# Designing a three-helix minibinder against a Geobacteraceae response regulator receiver protein

The target is a response regulator receiver protein from Geobacteraceae.

Target sequence: MRSLIVDDDDIGRLMLATFLEDFGPCDQAENGQQALDLIDAATAEGNSYNLICLDIVMPVMDGTTTLRGIRERDQKQGGRTKVFMISACSSPEDIQDAFFEGDCDDYVVKPFQREAVSQMLQRHKLI

Starting binder, 65 residues: PSLQERMREELAKAKTREEKLEVMKRKAKEYERLAEALGYNEEVKRAFLQFFAELLREIKEEDRQ

The two are predicted to dock like this:
């Protein structure tokens, strides 16, 4: 598994990276623009990410805009990257929009436990 | 039956994705009103929202996976 974590919160990003590194290489980005640049570089190397964990609220480019960029890339390439939204954002409407307007694959509400992430990875056949 | 079981039972009665999403919208409004009225702490709010996300994932997967 090759994963990318997109989150401007250094502590939250490192904590999730510690969880994911047990399952393979894990890259990090601090905003959506950095994330899209890394995604494009990985694709050009022939080693695309299997999983992207994506925070909603970030400077420069937020998670909603980033997810749109990811899905546009997927459509052009004929593939589908697994994208989990990871957010402290707390309205039911935001969650519903992430699934049905943004087209994410799953959603984790912060704070989270390692077991919840492991169960999500198994549910999506990533481990 | 628990609150979670009651929500799943209500969703099972809905036949289309559209009907299921209307159930979810109604339950979201009910949750928001109760959270305000009863002063839910952050742990309770997070648990409900995580369960809400689980149901939405299941609804999405019914027709696409």
């Amino acid at each position: 598994m090759r994963s990318l974590i997109v989150d401007d919160d250094d502590i939250g990003r490192l904590m999730l990276a510690t969880f994911l590194e047990d399952f393979g290489p894990c890259d990090q980005a601090e905003n959506g623009q950095q994330a899209l640049d890394l995604i494009d570089a990985a694709t050009a190397e022939g080693n695309s990410y299997n999983l992207i964990c994506l925070d909603i609220v970030m400077p420069v480019m937020d998670g909603t805009t980033t997810l749109r960029g990811i899905r546009e890339r997927d459509q052009k390439q004929g593939g589908r990257t697994k994208v989990f939204m990871i957010s402290a954002c707390s309205s039911p409407e935001d969650i519903q929009d992430a699934f049905f307007e943004g087209d994410c694959d799953d959603y984790v509400v912060k704070p989270f436990q390692r077991e919840a992430v492991s169960q999500m990875l198994q549910r999506h056949k990533l481990i | 039956p628990s609150l979670q079981e009651r929500m799943r039972e209500e969703l099972a009665k809905a036949k289309t994705r559209e009907e299921k999403l209307e159930v979810m919208k109604r339950k979201a409004k009910e949750y928001e009103r109760l959270a305000e009225a009863l002063g839910y702490n952050e742990e309770v709010k997070r648990a409900f929202l995580q369960f809400f996300a689980e149901l939405l994932r299941e609804i999405k997967e019914e027709d696409r996976q």

Every structure and every binding effect below is computed, not measured, and any of them could be wrong.

## Helix 2 and the start of helix 3

Start with K25R. Lys25 is on the binder's helix 2, where its side chain lies against the target's Gln96. Evaluated K25R: this binder is predicted to bind about as strongly as the working design, which stays unchanged. Arg25 has only a faint contact with Gln96. Both side chains are long and positively charged, so the swap probably changes little that matters here.

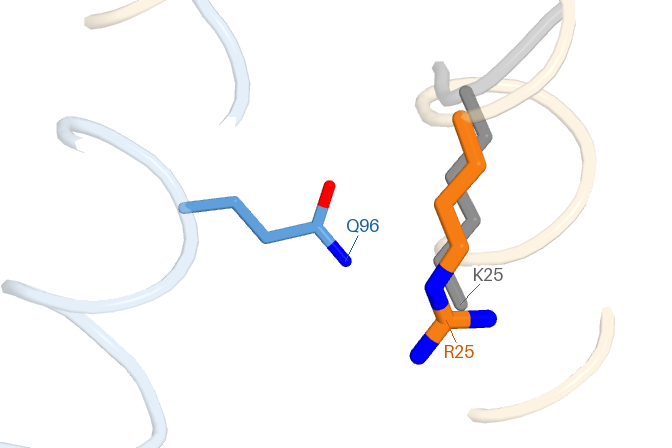
Close-up of K25R beside the target's Gln96, with the old side chain in gray, the new one in orange and the target's residues in blue. Only one of the repeated predictions is pictured each time, with dashes for its possible hydrogen bonds; only those that persist from model to model count as bonds in the text.

Next is R46I, near the start of helix 3. Arg46 lies along the target's Val109, Lys110 and Pro111. The predicted effect of R46I on binding is neutral, so Arg46 stays. Ile46 keeps only the Pro111 contact. Elsewhere, the binder's Phe52 picks up Ile95 while its Lys60 lets go of Phe99. A shorter greasy side chain can still sit against a proline, which may be why so little is lost.

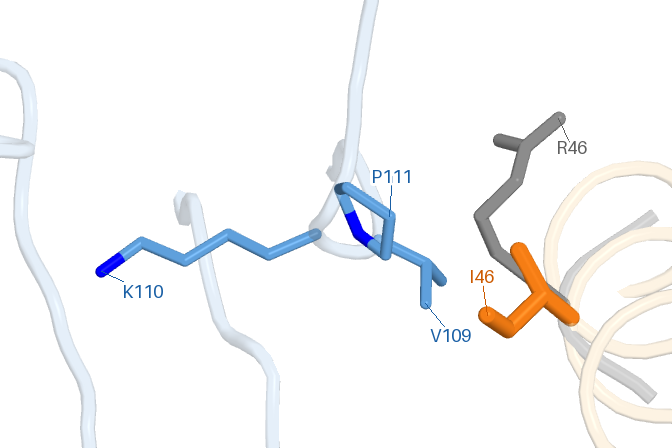
Close-up of R46I with the target's Val109, Lys110 and Pro111.

Y31E goes back to helix 2, where Tyr31 just grazes the target's Pro92. In this mutant, Y31E is not expected to alter binding, and the working design keeps its tyrosine. Glu31 has no lasting contact with the target at all. The tyrosine was contributing little in this design, so there was probably little to lose.

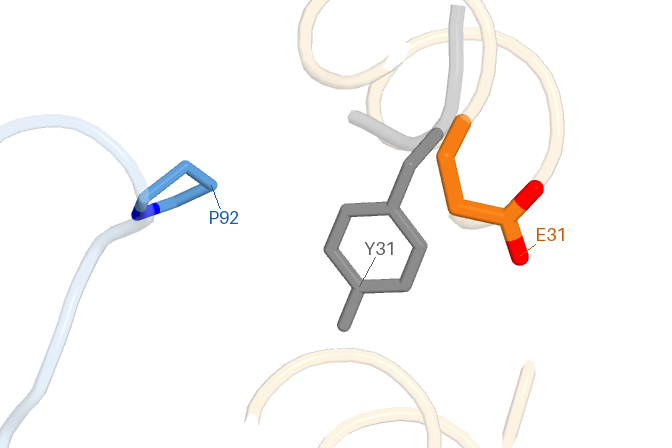
Close-up of Y31E with the target's Pro92.

## The middle of helix 3 and its neighbors

A53F puts a large side chain in the middle of helix 3. Ala53 is small and sits against the target's Ile95 and Tyr107. Evaluated A53F: this binder is predicted to bind far more weakly than the working design, so the alanine stays. The model can't place Phe53 against the target with any confidence. Phenylalanine is much bulkier than alanine, and a likely reading is that there is no room for it here.

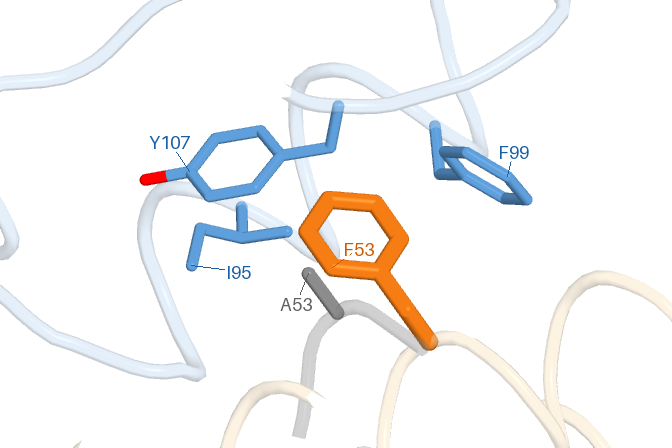
Close-up of A53F with the target's Ile95, Phe99 and Tyr107.

K25V/R57Q changes two helices at once. Lys25 touches Gln96. Arg57, on helix 3, reaches Phe99, Asp106 and Arg123, forming a salt bridge with Asp106 while sitting close to the like-charged Arg123. The predicted effect of K25V/R57Q on binding is strongly negative, and neither mutation is kept. Val25 has a weak Gln96 contact; Gln57 still touches Phe99 and Asp106 but loses Arg123 and the salt bridge. Losing that charge pair may be part of the cost, but the two mutations can't be separated here.

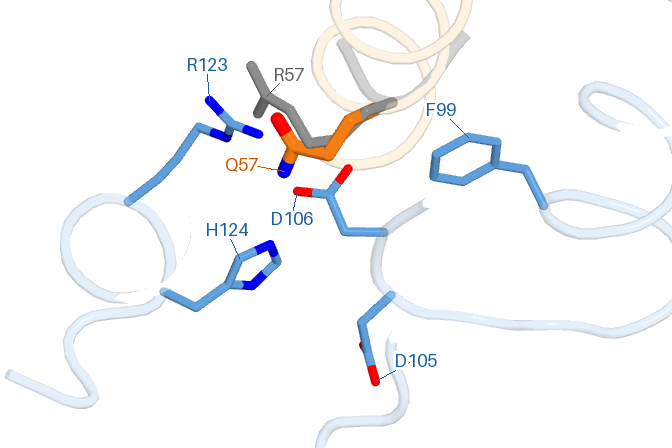
Close-up of R57Q with the target's Phe99, Asp105, Asp106, Arg123 and His124.

L56Q swaps a greasy side chain for a polar one. Leu56 on helix 3 is nestled among the target's Ile95, Gln96, Phe99 and Phe100. In this mutant, L56Q sharply reduces predicted binding, so Leu56 stays. No reliable position emerges for Gln56. Three of the four neighbors are hydrophobic, and glutamine's polar end is probably a poor match for them.

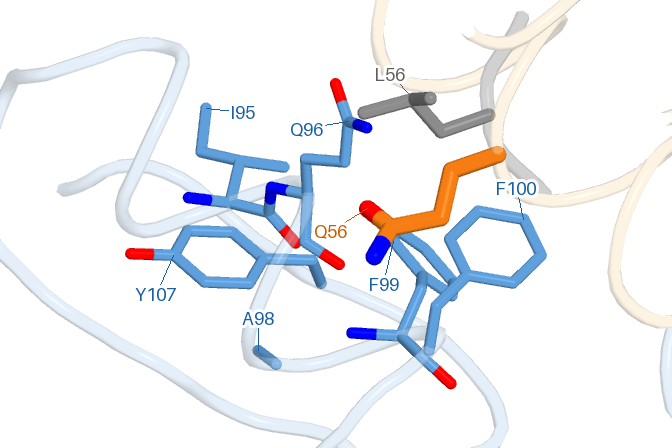
Close-up of L56Q, laid onto the earlier design's pose, with the target's Ile95, Gln96, Ala98, Phe99, Phe100 and Tyr107.

F52W/L56R hits the same stretch twice. Phe52 rests on Pro92, and Leu56 has the four contacts just described. Evaluated F52W/L56R: this binder is predicted to bind far more weakly than the working design, and both mutations are dropped. Neither new side chain is placed with confidence. A charged arginine among hydrophobic neighbors is a plausible problem, in line with L56Q, but this mutant says nothing clear about Trp52.

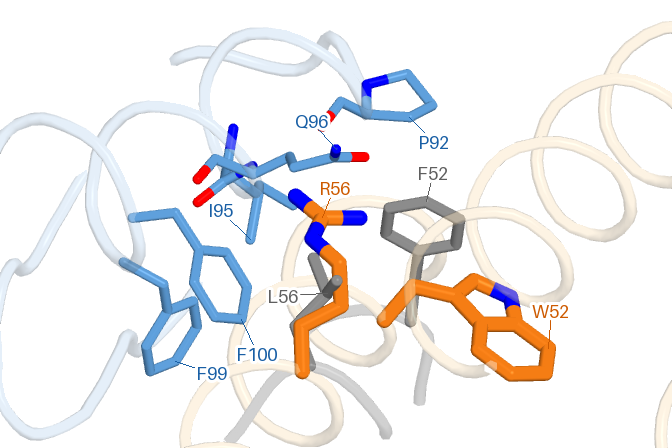
Close-up of F52W/L56R, laid onto the earlier design's pose, with the target's Pro92, Ile95, Gln96, Phe99 and Phe100.

L21Y/F52K pairs a helix 2 position with a helix 3 one. Leu21 sits on the target's Phe100, and Phe52 on Pro92. The predicted effect of L21Y/F52K on binding is strongly negative, so the working design keeps both originals. The model is unsure where either Tyr21 or Lys52 goes. Lysine gives up the aromatic surface that faced Pro92, which may hurt, though L21Y could be to blame just as well.

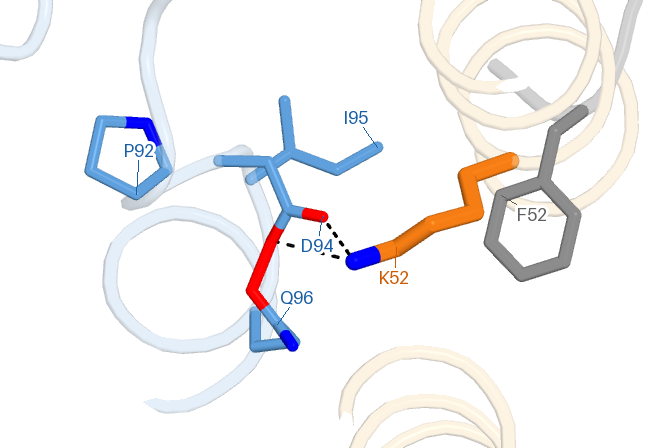
Close-up of F52K with the target's Pro92, Asp94, Ile95 and Gln96.

K60D reverses a charge further along helix 3. Lys60 forms a salt bridge with the target's Asp103, hydrogen-bonds to the backbone of Cys104, and lies against Phe99 and Phe100, with the like-charged Arg80 close by. In this mutant, K60D greatly reduces predicted binding, and Lys60 is retained. Asp60 has no dependable position. An aspartate can't pair with Asp103 and should repel it, which is the likeliest reason, even with Arg80 nearby.

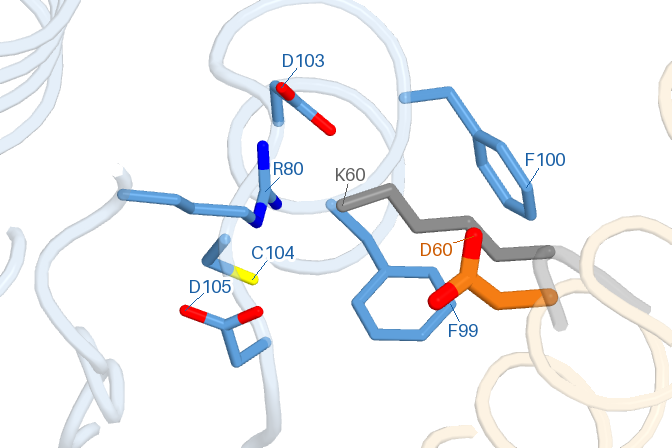
Close-up of K60D with the target's Arg80, Phe99, Phe100, Asp103, Cys104 and Asp105.

A53G/R57M returns to two positions already seen. Ala53 touches Ile95 and Tyr107; Arg57 touches Phe99, Asp106 and Arg123 and holds the Asp106 salt bridge. Evaluated A53G/R57M: this binder is predicted to bind far more weakly than the working design, so neither mutation carries forward. Both new residues lack a trustworthy placement. Methionine has no charge to offer Asp106, which may contribute, but the share owed to Gly53 is unknown.

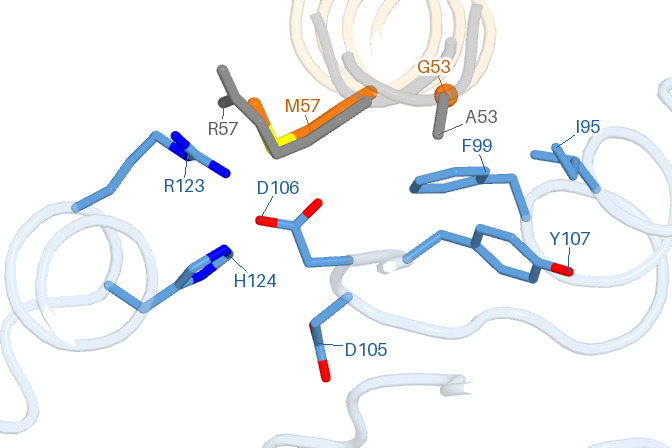
Close-up of A53G/R57M with the target's Ile95, Phe99, Asp105, Asp106, Tyr107, Arg123 and His124.

## The 109–111 stretch and the Pro92 patch

P1M/R46K combines the binder's first residue with Arg46. Pro1 is in a loop and has no steady contact with the target; Arg46 lies along Val109, Lys110 and Pro111. The predicted effect of P1M/R46K on binding is neutral, and the working design stays as it was. Met1 doesn't touch the target either. Lys46 keeps all three neighbors and adds a hydrogen bond to the backbone of Pro111. It is still a long, positive side chain, so a similar result is unsurprising.

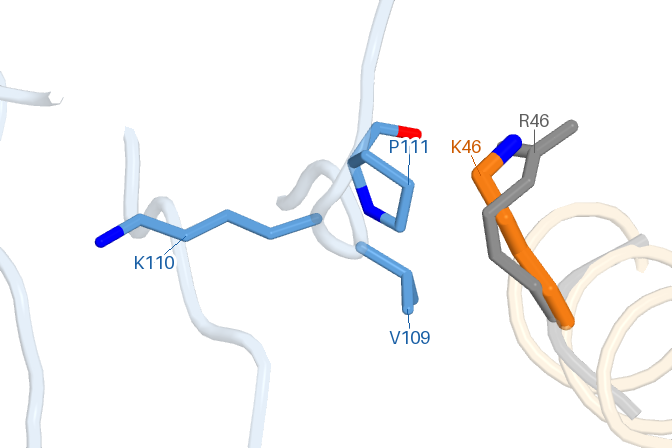
Close-up of R46K with the target's Val109, Lys110 and Pro111.

A28G trims a helix 2 residue down to glycine. Ala28 sits against the target's Pro92. In this mutant, A28G boosts predicted binding, so it becomes the new working design. Gly28 itself has only a slight contact with Pro92. Phe52 now also reaches Ile95, the binder's Arg64 comes near the like-charged Lys82, and Lys60 loses Phe99. The smaller residue may let the Pro92 patch settle better, but the contacts don't really explain the gain.

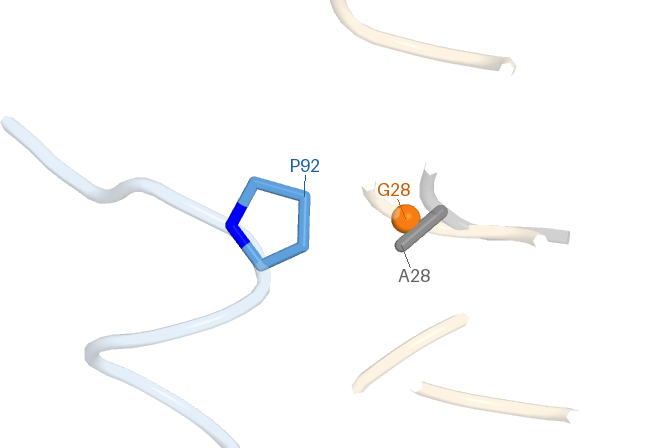
Close-up of A28G with the target's Pro92.

L49I, made on the A28G design, is a subtle change of shape. Leu49 on helix 3 touches the target's Ser90, Pro92 and Ile95. Evaluated L49I: this binder is predicted to bind more weakly than the working design, so Leu49 stays. Ile49 keeps Pro92 and Ile95 and trades Ser90 for Val109, while Phe52 loses Ile95 and Arg64 moves away from Lys82. Both residues are hydrophobic, so the difference probably lies in shape rather than polarity.

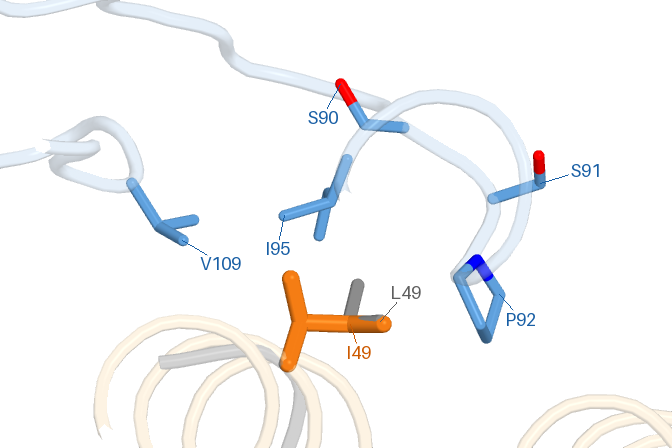
Close-up of L49I with the target's Ser90, Ser91, Pro92, Ile95 and Val109.

R46T tests Arg46 again, still against Val109, Lys110 and Pro111. The predicted effect of R46T on binding is neutral, and the arginine is kept. The short Thr46 has only marginal contact with those three residues, while Leu49 gains Val109. That new contact may offset some of the loss.

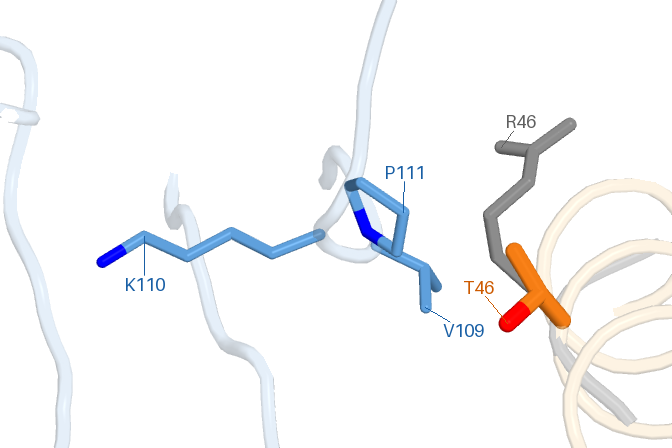
Close-up of R46T with the target's Val109, Lys110 and Pro111.

F52Q changes Phe52 alone. In the current working design it covers both Pro92 and Ile95. In this mutant, F52Q severely reduces predicted binding, so the phenylalanine stays. Gln52 still touches Pro92 but not Ile95. Tyr31 and Glu32 both lose Pro92, Ala53 exchanges Tyr107 for Ile95, and Lys60 regains Phe99. A polar side chain likely covers this hydrophobic patch less well than an aromatic one.

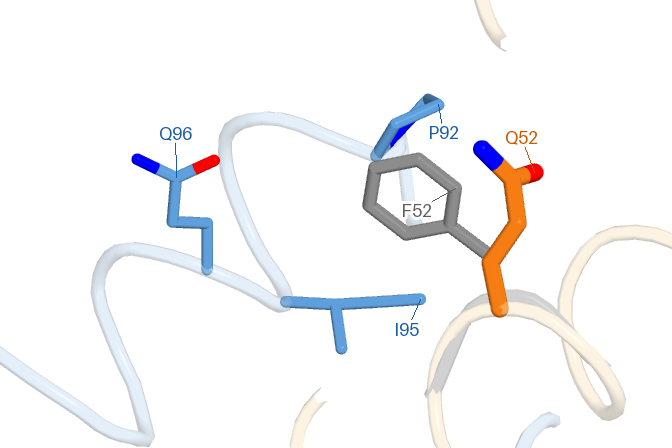
Close-up of F52Q with the target's Pro92, Ile95 and Gln96.

## Around Asp106 and Arg123

E54D/R57W changes two helix 3 neighbors. Glu54 has no steady contact with the target; Arg57 touches Phe99, Asp106 and Arg123, with its salt bridge to Asp106. Evaluated E54D/R57W: this binder is predicted to bind more strongly than the working design and replaces it. Asp54 forms a salt bridge with Arg123, despite the like-charged Asp106 nearby. Trp57 keeps all three of Arg57's neighbors and adds a hydrogen bond to His124. Arg64 now pairs with Asp105, and Leu49 gains Val109. Tryptophan's broad aromatic surface may make up for the lost charge, but the two mutations weren't tested apart.

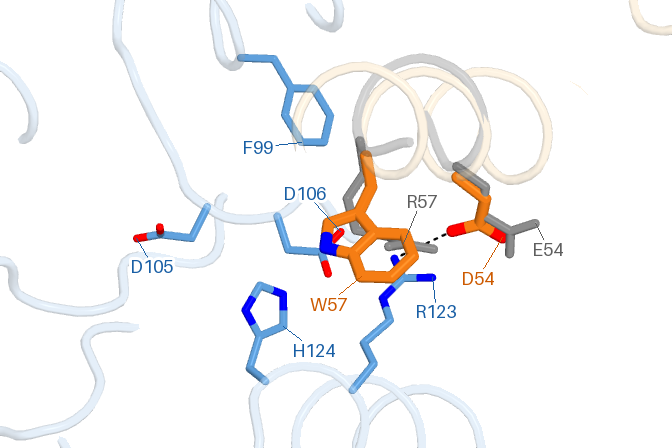
Close-up of E54D/R57W with the target's Phe99, Asp105, Asp106, Arg123 and His124.

That mutant is the best design overall: the start plus A28G/E54D/R57W, with predicted binding far stronger than the start's.

Final binder: PSLQERMREELAKAKTREEKLEVMKRKGKEYERLAEALGYNEEVKRAFLQFFADLLWEIKEEDRQ

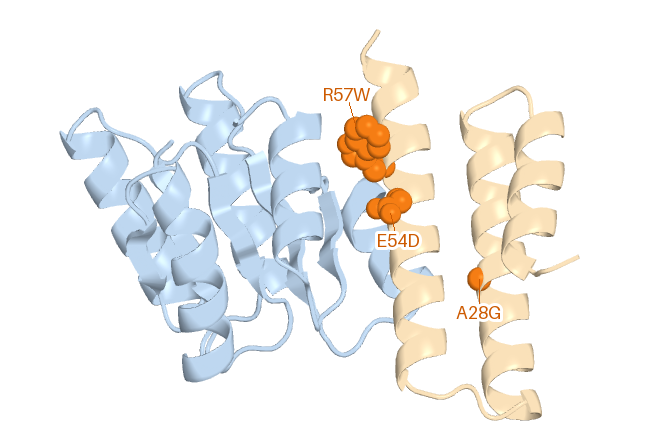
The whole final complex, with the target in pale blue, the binder in pale orange and the side chains that differ from the start as orange spheres.

## What this target wants from a binder

The predictions favor a hydrophobic core on helix 3. Keep Leu56 against Ile95, Phe99 and Phe100, and avoid polar or charged residues there: Gln fails alone, Arg in company. Keep Phe52 aromatic over Pro92 and Ile95; Gln is costly by itself, while Trp and Lys were only tried in pairs. Leu49 is preferred to Ile. Position 53 should stay small, since Phe is predicted to be very damaging, though Gly remains unresolved.

Around that core, charge needs to match. Lys60 suits Asp103, and a negative residue there is a bad bet. At 57, Trp appears only in a winning pair, and Gln and Met only in losing ones, so large and aromatic is a reasonable but unproven choice. Asp54, facing Arg123, carries the same doubt.

On helix 2, Gly28 is favored next to Pro92, for reasons that aren't clear. Leu21 sits on Phe100 and is best left alone, as its only replacement came paired with F52K. Position 46 is forgiving: Ile and Thr look neutral, as does Lys alongside P1M. K25R and Y31E were neutral in the starting design too, so these edge positions look like the safer places to vary the sequence. Gln50, whose side chain hydrogen-bonds to the backbone of Tyr107 and Val109, was never varied, so its importance is still a guess.